The binder covers a surface where hydrophobic and aromatic side chains on β-strands meet a neighbouring helix, with acidic residues around the rim. This surface belongs to a PqqD family chaperone of lasso peptide biosynthesis from Chloroflexota, and the binder is an antibody Fv.

Target sequence: MITLKSSVVYNSQHVVATEVDQDVVILNSQSGKYFGLDEVGARVWELVQTPQRVEDIVETIYNEYDVDKQQCQEDLTLLLEQLQESGLVQVL

Starting design: VH: EVQLVESGGGLVQPGGSLRLSCAASEFTLSKHHMSWVRQAPGKGLEWVSVILKGGLTLYADSVKGRFTISRDNSKNTLYLQMNSLRAEDTGVYYCARGKLTRLEYWGQGTLVTVSS VL: DIQMTQSPSSLSASVGDRVTITCQASQDIFRRLNWYQQKPGKAPKLLIFDASRLQTGVPSRFSASGSGTDFTFTISSLQPEDIATYYCHQGLTLLHTFGQGTRLEIK

Here is the predicted structure of the unmutated complex.
């Protein structure tokens, strides 16, 4: 579904987000549901404010955090699928 | 050591009001997300409300419009104002400090009994 | 709302036994699942977060796994101090929900 070659961006027409320090609270205005992202997830949210290729997101997070690259790919792919299914990001 | 101490529970009639307090020590309450969670006698845990460190508040549907979460930063104290109480609100009320997705530190709870 | 269903509702086991508790979510919650322990007369304590990560200070006999809708919690060798009710909890949305609990007793 989402792959390293996919491009993603936040769903600007249905999302209201508020940063609280390094956390992000996101409202999906269509569903009325609130979601929370912490440190790494909040950084990913910042990156997807503009269209991003998934592999570029992985590279950015890998360079900024002390993480294993393969685990980072798996975790970020799962996170982006979560965000897509929650209506917060879209695949271009 | 992080400590949370709830108080203000007691016996109240249906339709009545009660204000719970949670005194925090060894940390600054306003720099954390704070929740209330309740537990009816012999039953499971039910999340009630959260106030985020930025001030946003959220409520479970079962209490929305009747309960208000707030804090007093000068007293390092969290509050839960409970109005229009019902028998179903009976239980032990815990305050908890957590992250957006989990509750890491819990107080010992205060008992609220709503009975005619 | 996301409903969380635990199985079994209660169980008895002997010291040294392997104990397994399951939790099912009404929808995909990915890995946003936590486990809490509540000993009799005490407040809950967070044991495991993000489906499988142990909270600091939690003994290694506790473990958990799962993703999506089906999750398991395991005590590898039951100890007397593990008498408690165990709760799963979804943290996908900020409207948190808990399972109904599993009461664990020592035979």
């Amino acid at each position: 579904m989402i792959t390293l070659k996919s491009s993603v961006v936040y769903n600007s027409q249905h999302v209201v987000a508020t940063e609280v320090d390094q956390d992000v609270v996101i409202l999906n205005s269509q569903s009325g549901k609130y979601f929370g992202l912490d440190e790494v997830g909040a950084r990913v949210w910042e990156l997807v404010q503009t269209p991003q290729r998934v592999e570029d997101i992985v590279e950015t997070i890998y360079n900024e955090y002390d993480v294993d690259k393969q685990q980072c790919q798996e975790d970020l792919t799962l996170l982006l699928e979560q965000l897509q299914e929650s209506g917060l990001v879209q695949v271009l | 050591e992080v400590q949370l101490v709830e108080s203000g529970g007691g016996l109240v009639q249906p339709g009545g009001s009660l204000r719970l307090s949670c005194a925090a020590s060894e940390f600054t309450l306003s720099k954390h997300h704070m929740s209330w969670v309740r537990q009816a006698p012999g039953k499971g845990l039910e999340w009630v409300s959260v106030i985020l460190k930025g001030g946003l508040t959220l409520y479970a549907d079962s209490v929305k419009g009747r309960f208000t979460i707030s804090r007093d930063n000068s007293k390092n104290t969290l509050y839960l104002q409970m109005n229009s109480l019902r028998a179903e609100d009976t239980g032990v009320y815990y305050c908890a400090r957590g992250k957006l997705t989990r509750l890491e530190y819990w107080g010992q709870g205060t008992l609220v009994t709503v009975s005619s | 709302d996301i409903q969380m269903t635990q199985s079994p509702s209660s169980l008895s086991a002997s010291v040294g036994d392997r104990v397994t508790i399951t939790c099912q979510a009404s929808q995909d919650i990915f890995r946003r699942l936590n486990w809490y322990q509540q000993k009799p007369g005490k407040a809950p304590k967070l044991l495991i977060f993000d489906a499988s990560r142990l909270q600091t200070g939690v003994p290694s006999r506790f473990s958990a796994s799962g993703s999506g809708t089906d999750f398991t919690f395991t005590i590898s060798s039951l100890q007397p101090e593990d008498i408690a009710t165990y709760y799963c909890h979804q943290g996908l949305t900020l409207l948190h929900t808990f399972g109904q609990g599993t009461r664990l007793e020592i035979k």

All structures and binding changes here come from computer prediction, and none was measured experimentally. Numbering runs sequentially along each chain. Binder residues are marked heavy or light, and unmarked residues are the target's. Each trial is compared with the parent, the best design up to that point.

Problem 1. Light Phe30 in CDR-L1 lies against Glu81, Gln82 and Glu85. In CDR-L3, light Leu92 touches Phe35 and Gln82, and light Thr93 touches Phe35. What does light F30Y + L92N + T93V do?

Solution. It is expected to hurt. No reliable complex is predicted, so the cause cannot be traced to any one substitution.

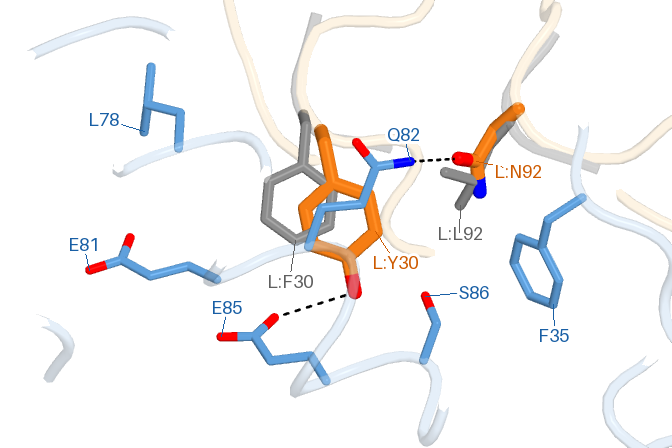
Light F30Y + L92N near Phe35 and Gln82, with old side chains gray, new ones orange and target residues blue. Each close-up shows one of several predicted models, with close polar atoms joined by dashes; the text counts only contacts that most of the models share.

Problem 2. Heavy Leu100 in CDR-H3 contacts Asp23, Val25, Gly36 and Leu37, while light Arg32 hydrogen-bonds to Gln82. How does heavy L100K + light R32Y fare?

Solution. The pair is expected to hurt badly, and its placement is uncertain. Putting a charge against the largely nonpolar patch is a plausible cause.

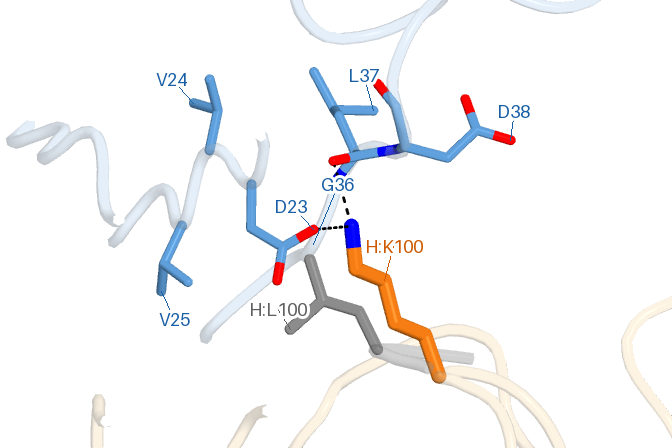
Heavy L100K beside Asp23, Val25, Gly36 and Leu37.

Problem 3. In CDR-H2, heavy Lys53 touches Val20 and forms salt bridges with Asp21 and Asp23, and heavy Gly54 grazes Val20. Light Phe30 lies on the helix. What follows from heavy K53L + heavy G54I + light F30Y?

Solution. These substitutions are expected to hurt greatly, with no dependable binding geometry. Leucine cannot form salt bridges, which may contribute.

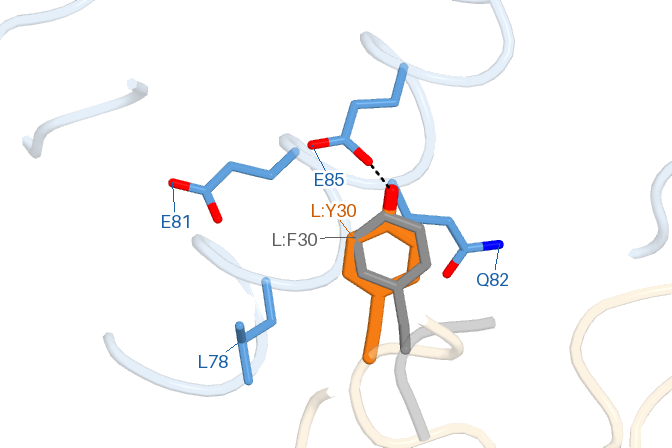
Light F30Y near Leu78, Glu81, Gln82 and Glu85.

Problem 4. Heavy Leu58 rests on Tyr34, heavy Thr101 skims Gly36, and light Phe30 covers Gln82. What about heavy L58M + heavy T101Y + light F30N?

Solution. This is expected to hurt considerably. The complex is unresolved, though crowding by the tyrosine or loss of the light-chain ring could matter.

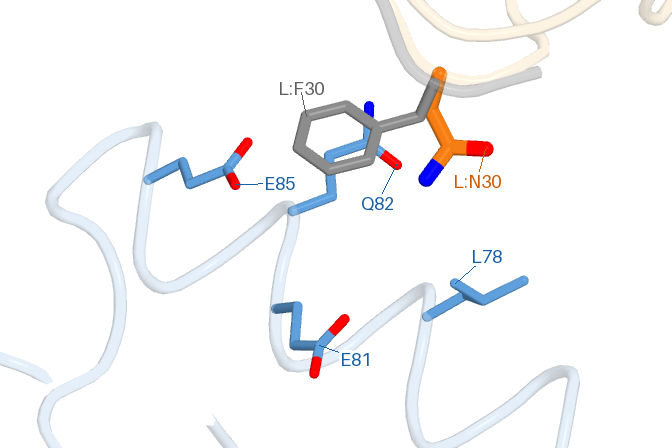
Light F30N facing Leu78, Glu81, Gln82 and Glu85.

Problem 5. Light Leu94 contacts Val25, Tyr34 and Phe35, and its backbone hydrogen-bonds to that of Tyr34. Heavy Gly54 is near Val20 and light Phe30 is on the helix. Does heavy G54F + light F30M + light L94I help or hurt?

Solution. It is expected to hurt a great deal, leaving no trustworthy arrangement. Isoleucine branches close to the backbone and might disturb the pairing with Tyr34.

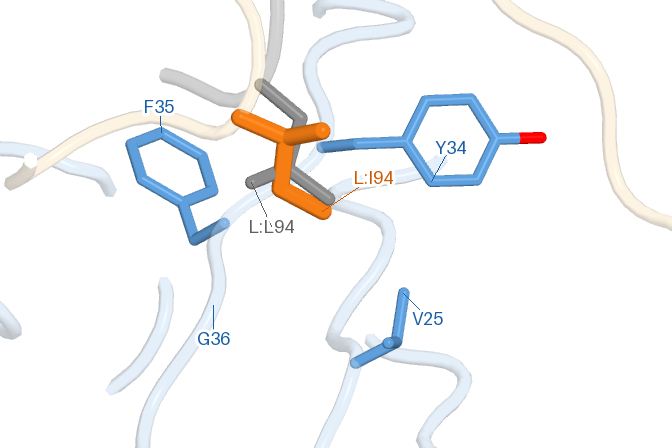
Light L94I beside Val25, Tyr34, Phe35 and Gly36.

Problem 6. Heavy Lys53 pairs with the aspartates, while heavy Leu58 and light Leu94 both touch Tyr34. What is the effect of heavy K53Y + heavy L58T + light L94I?

Solution. Again the set is expected to hurt severely, without a clear docking position. Lost charge pairing and poorer packing around Tyr34 are both possible reasons.

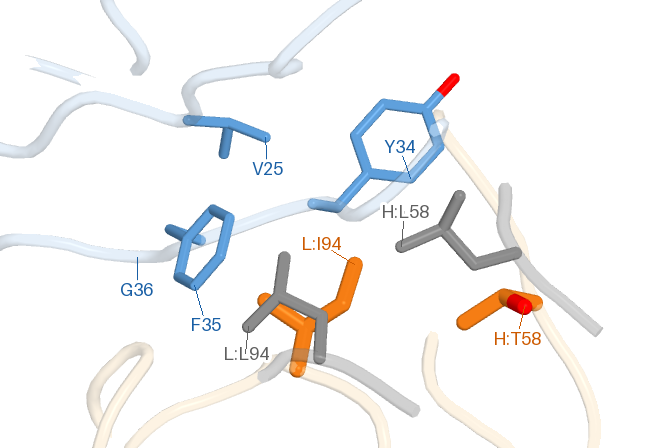
Light L94I + heavy L58T around Val25 and Tyr34.

Problem 7. Heavy Leu56 brushes Val25 and Tyr34, light Arg32 bonds to Gln82, and light Leu94 pairs with Tyr34. How does heavy L56D + light R32H + light L94P compare?

Solution. It is expected to hurt heavily, and no convincing complex emerges. Proline lacks an amide hydrogen and restricts the backbone, so it may spoil the pairing.

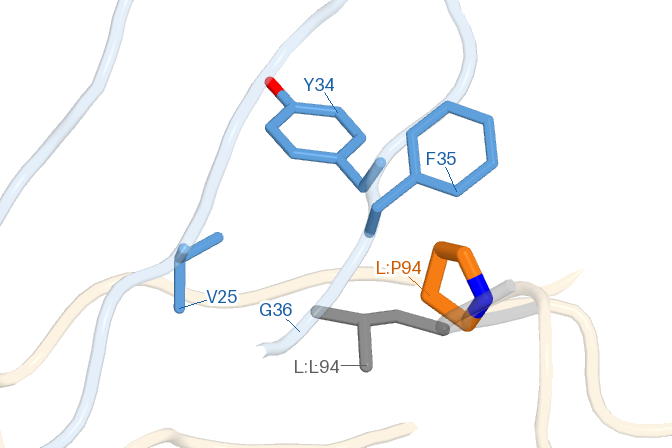
Light L94P overlaid on the parent's pose, near Tyr34 and Phe35.

Problem 8. Heavy Leu52 sits against Val25 and heavy Leu58 against Tyr34. What happens with heavy L52F + L58D?

Solution. The change is expected to hurt sharply. The binding mode is uncertain, but extra bulk and a carboxylate may both fit this nonpolar patch poorly.

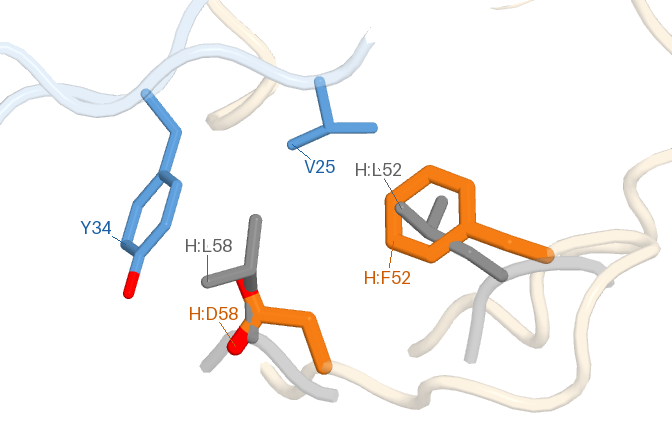
Heavy L52F + L58D beside Val25 and Tyr34.

Problem 9. Light Arg32 and light Leu92 both meet Gln82, and light Leu92 and light Thr93 both touch Phe35. What does light R32Y + L92N + T93V bring?

Solution. This combination is expected to help and becomes the parent. Light Tyr32 packs against Leu37, and light Val93 stays on Phe35. Light Asn92 hydrogen-bonds to Gln82 and gains a backbone-to-backbone bond with Gly36, although heavy Lys53 loses its bridge to Asp23. Each substitution appeared in an earlier losing set, so the benefit probably depends on context, with asparagine perhaps taking over the polar role of arginine.

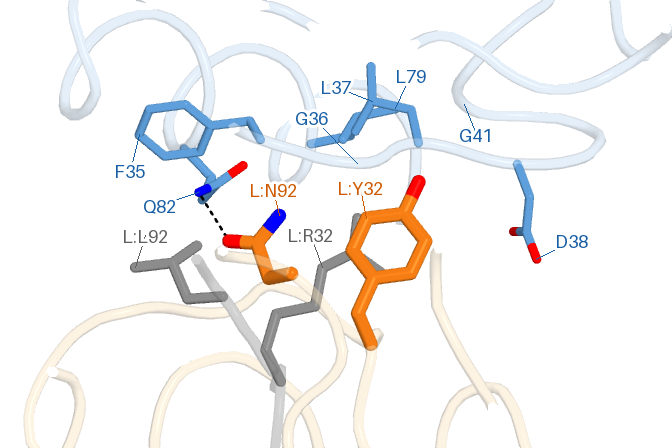
Light R32Y + L92N among Phe35, Gly36, Leu37 and Gln82.

Problem 10. Light Tyr32 now touches Leu37, light Asn92 bonds to Gly36 and Gln82, and light Val93 touches Phe35. What comes of light Y32R + N92Y + V93T?

Solution. It is expected to hurt. Light Arg32 regains Gln82, and light Tyr92 contacts Phe35 and Gln82 and hydrogen-bonds to Ser86. These apparently do not make up for losing the Leu37 packing and the Gly36 backbone bond.

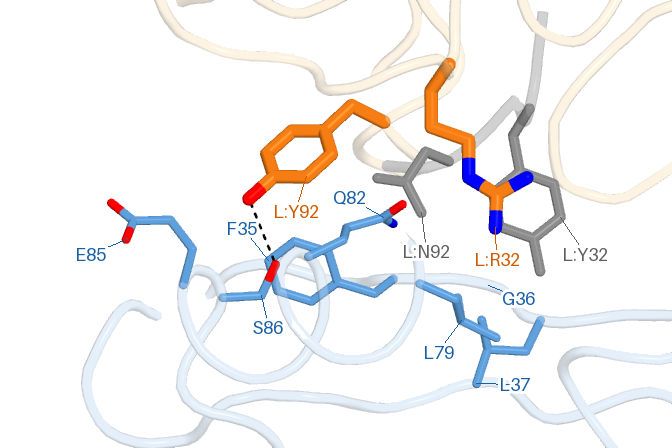
Light N92Y + Y32R near Leu37, Gln82 and Ser86.

Problem 11. In the parent, light Phe30 contacts Asp75, Leu78, Leu79 and Gln82, while light Leu95 has no consistent contact. How does light F30Y + L95D perform?

Solution. The pair is expected to help and is carried forward. Light Tyr30 keeps Leu78, Leu79 and Gln82, and light Asp95 makes no stable contact here. Light Leu94 gains packing on Phe35 while some heavy-chain contacts disappear, so the contacts offer no clear explanation.

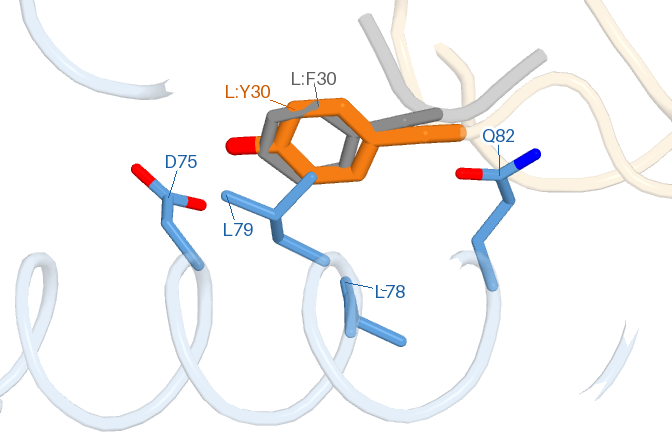
Light F30Y against Asp75, Leu78, Leu79 and Gln82.

Problem 12. Heavy Thr101 grazes Gly36, light Val93 touches Phe35, and light Leu94 contacts Val25 and Tyr34 through Gly36. What about heavy T101I + light V93G + light L94K?

Solution. These are expected to hurt markedly, and the complex can no longer be placed reliably. Stripping hydrophobic side chains from the CDR-L3 segment that pairs with the strand is a likely cause.

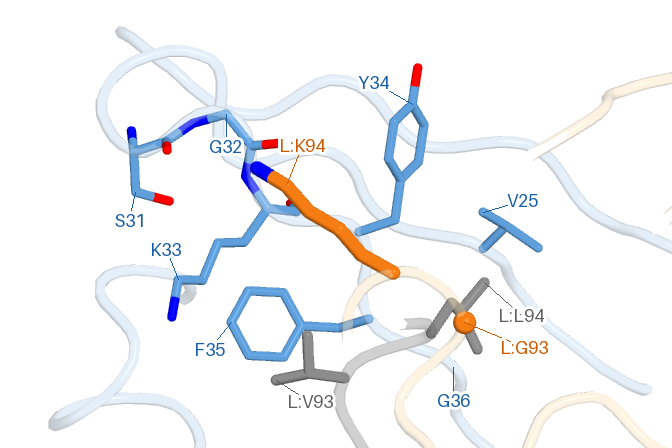
Light L94K + V93G superimposed on the parent's pose, beside Lys33, Tyr34 and Phe35.

Problem 13. Heavy Leu29 in CDR-H1, heavy Leu103 in CDR-H3 and light His96 in CDR-L3 make no lasting contact with the target. What does heavy L29I + heavy L103I + light H96F do?

Solution. The set is expected to help and becomes the parent. The new residues also lack steady target contacts, so any benefit is presumably indirect, perhaps through loop support.

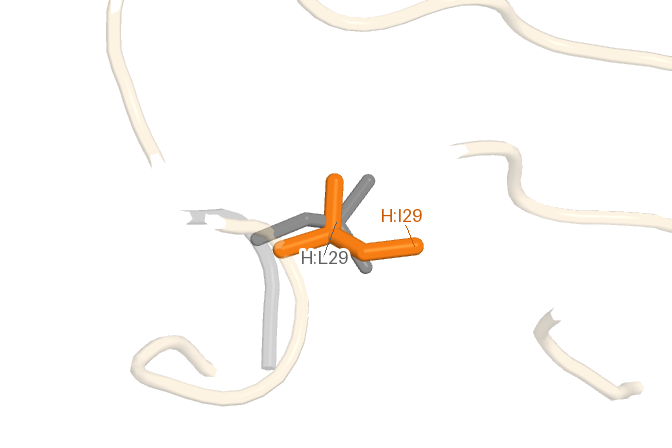
Heavy L29I, with no target residue close enough to draw.

Problem 14. Heavy Leu58 touches Tyr34, heavy Thr101 skims Gly36, and light Asp28 contacts Gln82 near the like-charged Glu85. How does heavy L58F + heavy T101G + light D28W fare?

Solution. It is expected to hurt substantially. Heavy Phe58 adds Val25, light Trp28 spreads over Leu78, Glu81 and Gln82, and heavy Gly101 has no steady contact. However, heavy Lys53 leaves Val20, heavy Leu56 leaves Tyr34, and light Leu94 leaves Val25. The larger rings may displace established packing.

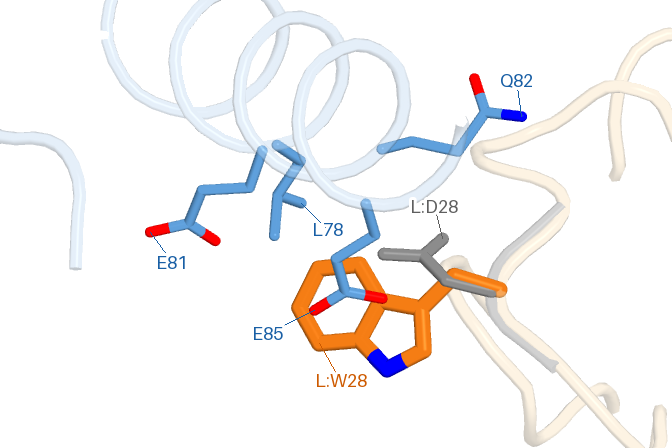
Light D28W beside Leu78, Glu81, Gln82 and Glu85.

Problem 15. Heavy Thr101 is near Gly36, light Tyr30 contacts Leu78, Leu79 and Gln82, and light Val93 touches Lys33 and Phe35. What follows from heavy T101P + light Y30W + light V93E?

Solution. This is expected to hurt. Heavy Pro101 reaches Asp38, light Trp30 hydrogen-bonds to the Asp75 backbone, and light Glu93 forms a salt bridge with Lys33. Yet heavy Leu100 loses Asp23 and Val25, and light Asn92 loses its Gly36 bond. Those central losses probably outweigh the peripheral gains.

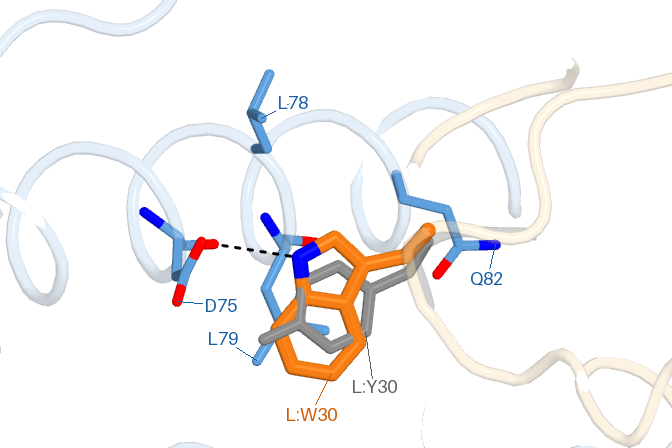
Light Y30W against Asp75, Leu78, Leu79 and Gln82.

The best design overall comes from trial 13 and carries the substitutions of trials 9, 11 and 13. It is predicted to bind far better than the start, with a confidently modelled interface in which light Asp1 and light Asp95 also form salt bridges with Lys33.

Final design: VH: EVQLVESGGGLVQPGGSLRLSCAASEFTISKHHMSWVRQAPGKGLEWVSVILKGGLTLYADSVKGRFTISRDNSKNTLYLQMNSLRAEDTGVYYCARGKLTRIEYWGQGTLVTVSS VL: DIQMTQSPSSLSASVGDRVTITCQASQDIYRYLNWYQQKPGKAPKLLIFDASRLQTGVPSRFSASGSGTDFTFTISSLQPEDIATYYCHQGNVLDFTFGQGTRLEIK

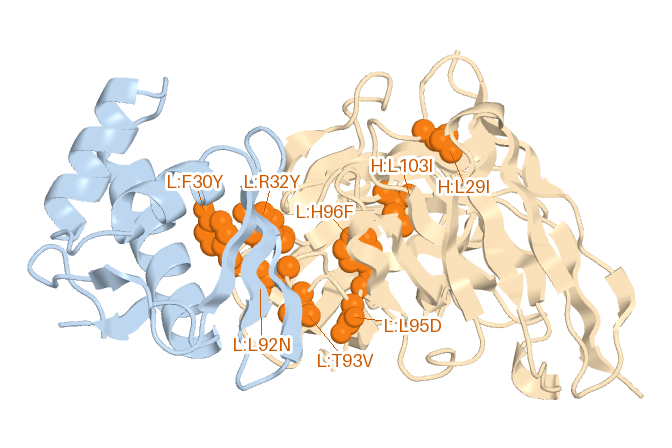
The final complex, with the target pale blue, the binder pale orange and side chains changed from the start as orange spheres.

The predictions favor a binder that pairs its backbone with the target strand, light Leu94 with Tyr34 and light Asn92 with Gly36. Around this they favor moderately sized hydrophobic side chains: light Val93 on Phe35, light Leu94 and heavy Leu100 on Val25, and heavy Leu56 and heavy Leu58 on Tyr34. Aromatic rings suit light position 30, over Leu78, Leu79 and Gln82, and light position 32, against Leu37. Complementary charges fit at the rim, with heavy Lys53 beside Asp21 and light Asp95 beside Lys33.

They disfavor charges in the hydrophobic centre, replacing light Leu94 or heavy Lys53, and bulky additions that gain edge contacts at the expense of central ones. Because every trial combined substitutions, these preferences are inferences and no single position's contribution is isolated.